Mutating a minibinder against a Trichlorobacter response regulator

The target was a response regulator receiver protein from Trichlorobacter.

Target sequence: MAQQTVLIIEDDEVTSALLEMIVSEAGFQALIALDGVSALELYQRHLPEVVLLDINLPQLNGYSFASLVRNFSDHKPRIIVVTSNPADYEQHLKELADGCLVKPIKRQALLSLLA

Starting minibinder sequence: NRDEREARYQLELFETYADEFERLSRNPDALKALRQLYRVVILFLRRIRRLIRRARDPATRRFYAALARAVMPLIRRVFRAIRRRRRAAR

All structures and binding effects here were computed rather than measured, so they may be mistaken.

In round 1, the binder mutation E20G was predicted to impair binding severely. The binder's E20, in helix 1, had rested against the target's M21 and R107, despite lying near the similarly charged target residue E25. With glycine, the binder could not be placed reliably on the target. Lost side-chain contact and a more flexible helix were both possible causes.

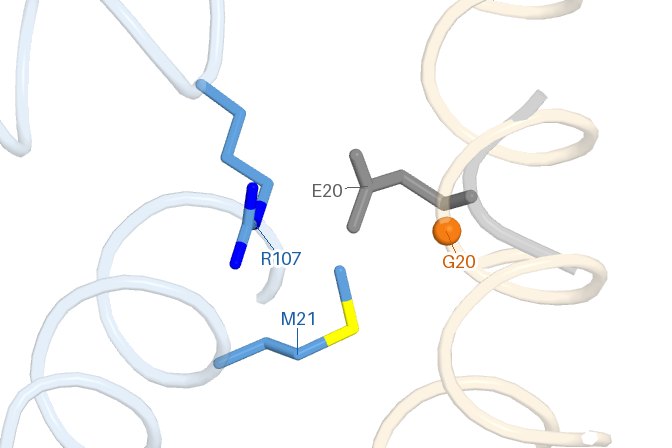
The binder's E20G beside target M21 and R107, with the old side chain in gray, the new residue in orange and target residues in blue. Only one of the repeated predictions is pictured each time, with dashes for its possible hydrogen bonds; the text follows the consensus of the predictions, so the two can differ.

Round 2 tried F44I in binder helix 2, which was expected to hurt. Phenylalanine and isoleucine both contacted the target's V14, and the binder's L13 now reached V14 too. These contacts did not explain the decline, though a flat aromatic ring may have covered the valine better than a smaller, branched side chain.

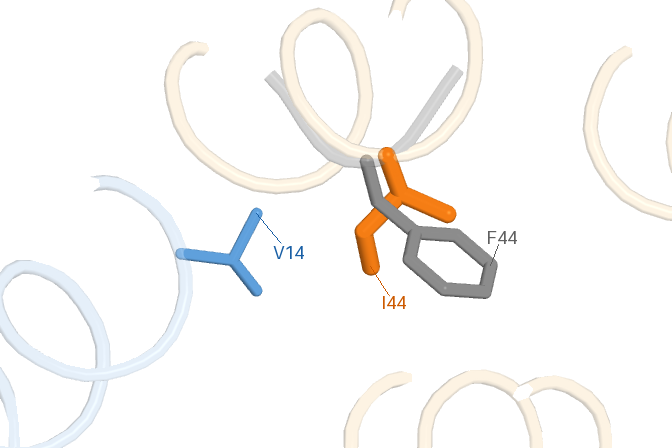
The binder's F44I beside target V14.

E20F, in round 3, was predicted to impair binding greatly. The glutamate's contacts with target M21 and R107 gave way to a complex with no dependable arrangement. Phenylalanine can pack well against methionine, but adding bulk here served no better than removing the side chain had.

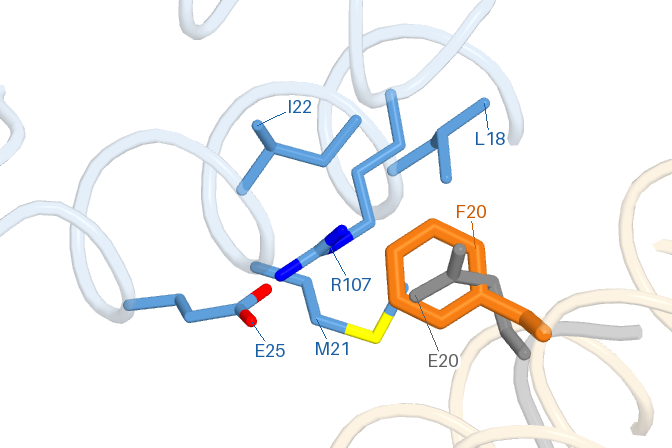
The binder's E20F with target L18, M21, I22, E25 and R107.

Round 4 introduced R23N in binder helix 1 and was expected to hurt. Arginine had formed a salt bridge with the target's E25 and lain against its R107, despite their shared positive charge. The shorter, neutral asparagine made no lasting contact, and the binder shifted, perhaps for want of that bridge. Binder Y17 left target L18 to touch M21 and hydrogen-bond to E25, binder E6 reached target P104, and binder E20 lost target M21.

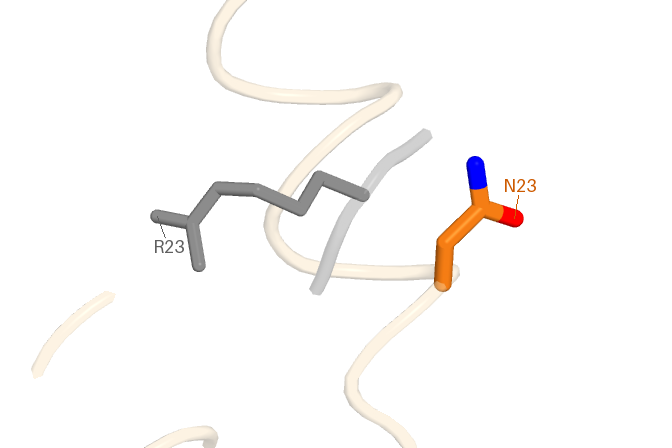
The binder's R23N, with the old binder laid onto the new pose and no target residue near enough to draw.

In round 5, R50N in binder helix 2 was predicted to impair binding. Neither residue contacted the target consistently, so the effect was probably indirect. Binder F44 lost target V14, while binder E12 gained target P104. Asparagine favors helices less than arginine does and may have unsettled this stretch.

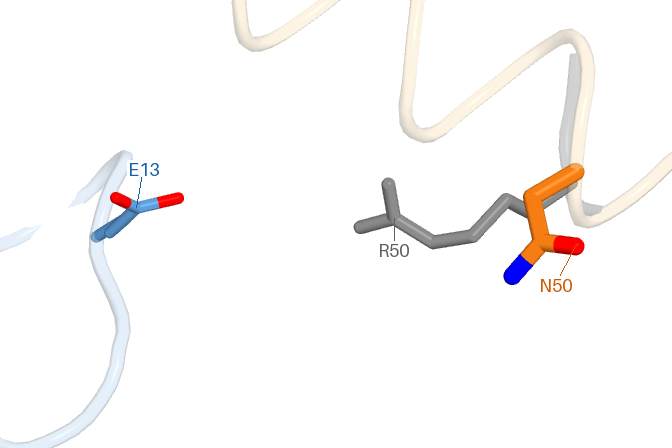
The binder's R50N with target E13.

L24I, in binder helix 1, was expected to hurt badly in round 6. Leucine had only grazed the target's E25, yet its isomer left the binder's placement uncertain. So faint a contact explained little. Isoleucine's branch next to the backbone may have disturbed the binder's own packing.

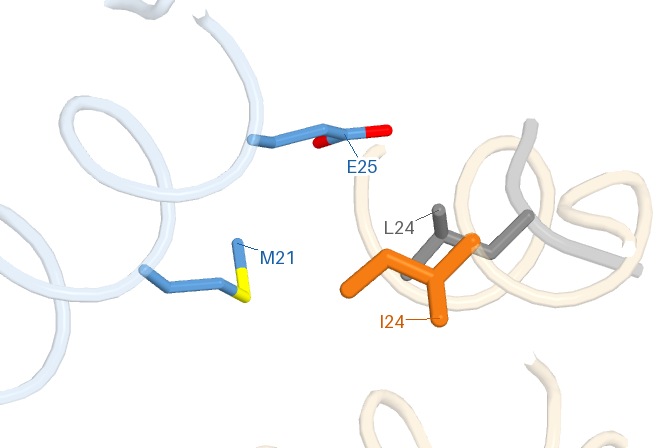
The binder's L24I, laid onto the earlier design's pose, with target M21 and E25.

Round 7 tested E20L, which was predicted to impair binding sharply. Leucine was close to glutamate in size and removed the negative charge near target E25. Even so, the fit against target M21 and R107 was replaced by no trustworthy pose, suggesting that filling the space was not enough.

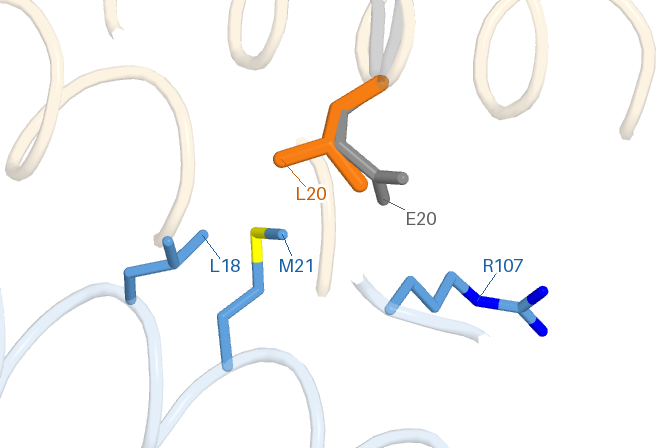
The binder's E20L, laid onto the earlier design's pose, with target L18, M21 and R107.

For round 8, R39H in binder helix 2 was expected to hurt. Arginine had made a salt bridge with the target's E20, whereas histidine merely brushed the target's A17. Being shorter and mostly uncharged at neutral pH, histidine probably lacked both the reach and the charge for that pairing.

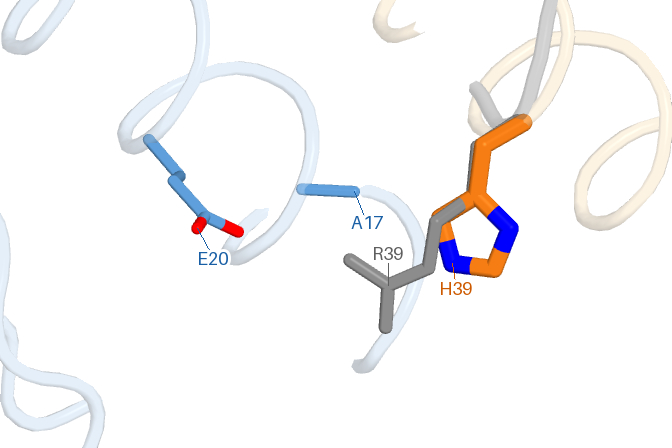
The binder's R39H with target A17 and E20.

The binder mutation E20Q, in round 9, was predicted to impair binding severely. Glutamine nearly matched the shape that had fitted against target M21 and R107, but the complex no longer had a convincing arrangement. This pointed to the negative charge itself, which may have complemented target R107 or binder R23, a helical turn away.

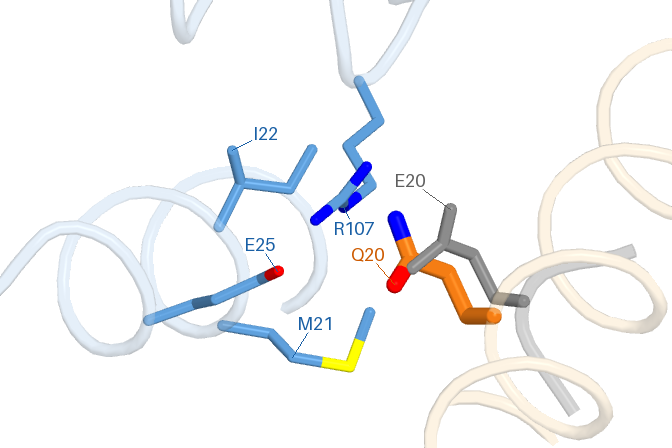
The binder's E20Q with target M21, I22, E25 and R107.

In round 10, A33G in binder helix 2 was expected to hurt. Alanine had lightly touched the target's M21 and E25, and glycine kept only a faint contact with M21. Removing the methyl group likely cost some surface contact and some helix stability.

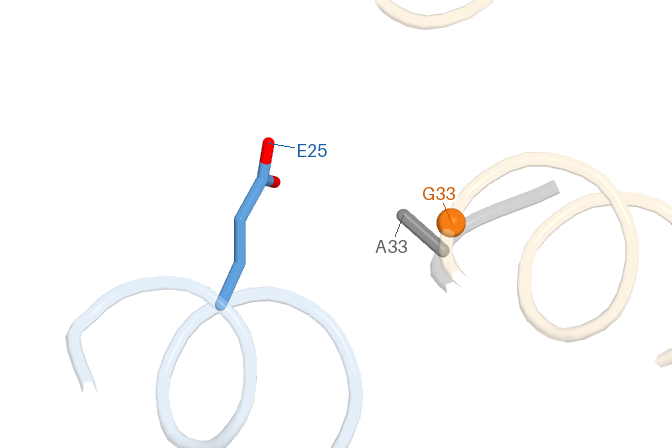
The binder's A33G beside target E25.

Round 11 brought V40W in binder helix 2, and it was predicted to impair binding greatly. Valine had sat against the target's A17, but with tryptophan no reliable pose emerged. A small alanine lets helices approach closely, which probably left no room for the large indole ring. The starting design remained the running best.

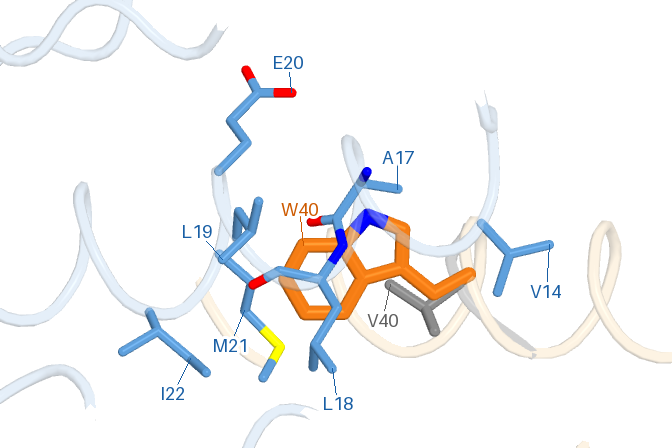
The binder's V40W, laid onto the earlier design's pose, with target residues including V14, A17, L18 and M21.

In round 12, Q36M in binder helix 2 was predicted to improve binding greatly. Glutamine had contacted only the target's M21, while methionine lay across its E20, M21 and S24. A flexible, nonpolar side chain plausibly fitted this surface without the cost of burying an amide. Binder E12 also gained contact with target P104 and a salt bridge to K106, which may have contributed. Q36M was carried forward in the new running best.

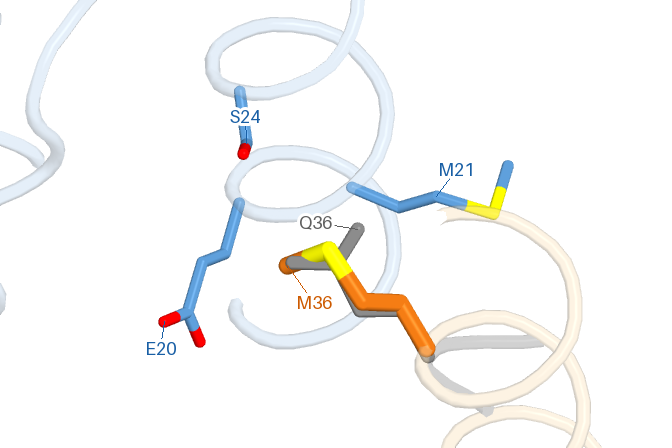
The binder's Q36M with target E20, M21 and S24.

T16E, made in helix 1 of that design in round 13, was expected to hurt badly. Threonine had hydrogen-bonded to the target's K106, which glutamate only skimmed despite its opposite charge. Binder Y17 also lost a contact with target V14. The longer side chain seemed poorly placed to pair with the lysine, a reminder that charges need suitable geometry.

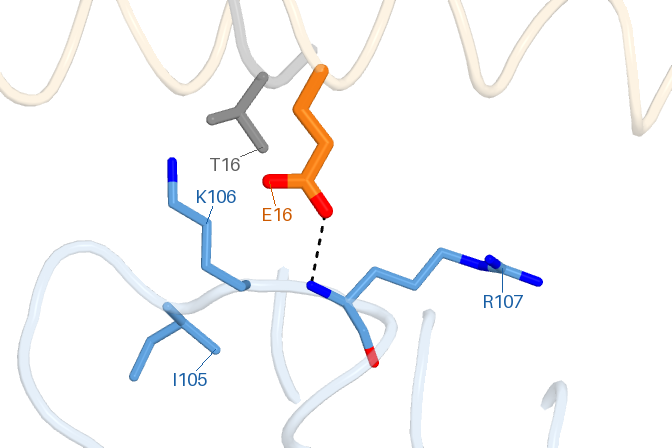
The binder's T16E with target I105, K106 and R107.

Round 14 tried A33T, which was expected to help. Where alanine had scarcely reached the target's M21 and E25, threonine settled against both. Together with the glycine result, this suggested a small gap that a somewhat larger side chain could fill. A33T joined Q36M in the running best.

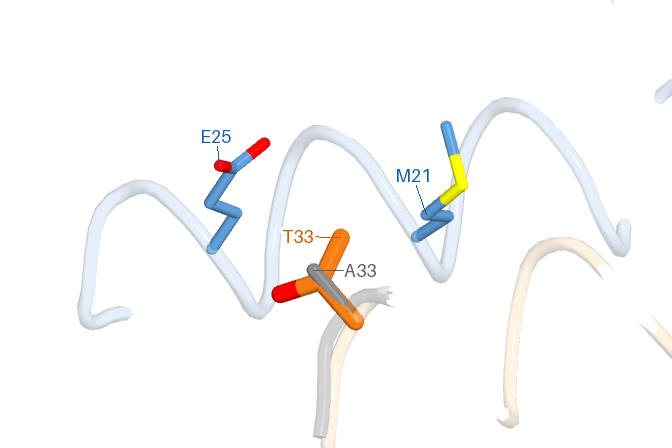
The binder's A33T with target M21 and E25.

Round 15 repeated the binder's E20Q on this running best, and it was again predicted to impair binding severely. This time a pose held. Glutamine kept the contact with target M21, added R107 and removed the like-charge pairing with E25, but binder Y17 and F44 both lost target V14. The glutamate may therefore have helped align the wider interface, outweighing any local repulsion.

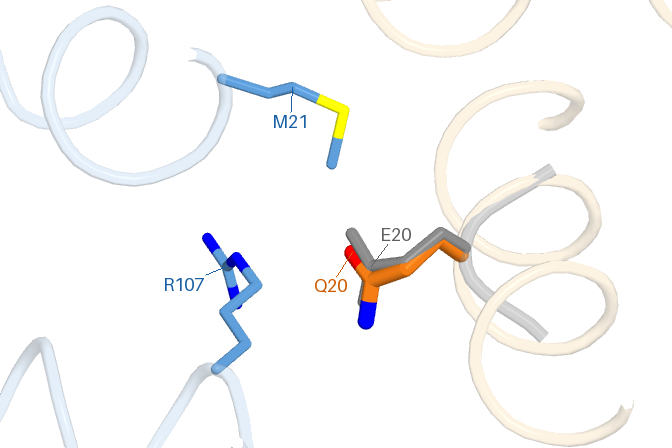
The binder's E20Q with target M21 and R107.

In round 16, R47Q in binder helix 2 was expected to hurt. Glutamine preserved the arginine's contact with target V14 but lost its salt bridge to D12, making the missing positive charge the likeliest cause.

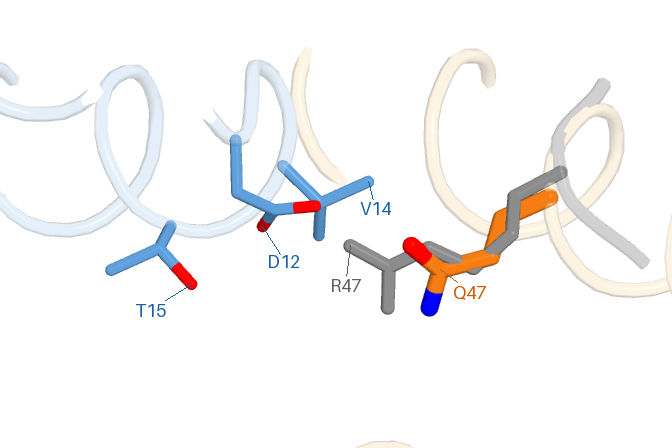
The binder's R47Q with target D12, V14 and T15.

The best design overall carried Q36M and A33T. It was predicted to bind far better than the starting design, and its interface was modelled with confidence.

Final sequence: NRDEREARYQLELFETYADEFERLSRNPDALKTLRMLYRVVILFLRRIRRLIRRARDPATRRFYAALARAVMPLIRRVFRAIRRRRRAAR

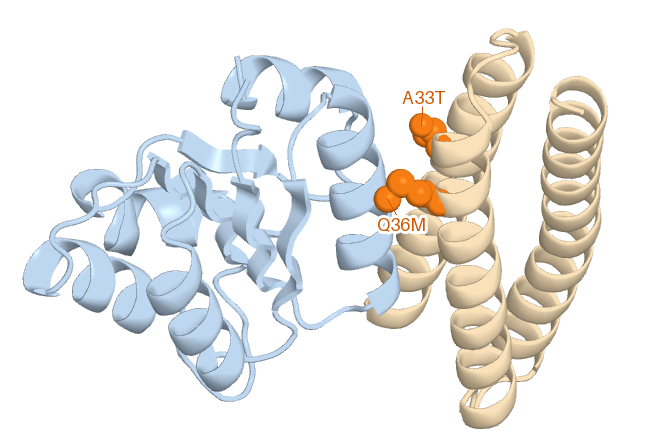
The whole final complex, with the target in pale blue, the binder in pale orange and the side chains changed by A33T and Q36M as orange spheres.

Overall, the predictions favored a binder that covered the target's nonpolar V14, A17, L18 and M21 and paired with the charges around them. Near target M21, that meant a flexible nonpolar methionine at binder position 36 and a modestly sized threonine at 33, alongside L37. Elsewhere on the binder, they favored compact V40 against target A17 and aromatic F44 against target V14. Binder Y9, E12, Y17 and L43 also lined the interface but, like L37, were never varied.

Among the binder's polar residues, the predictions favored arginines at 23, 39 and 47, reaching target E25, E20 and D12 respectively. Glutamate at binder position 20 beat every replacement tried, and threonine was preferred to glutamate at 16, although its hydrogen bond was not among the final contacts. The changes to avoid were removing those charges, crowding position 40, putting glycine at the interface positions tested, and assuming that L24I or R50N would be harmless because they lay at the margins.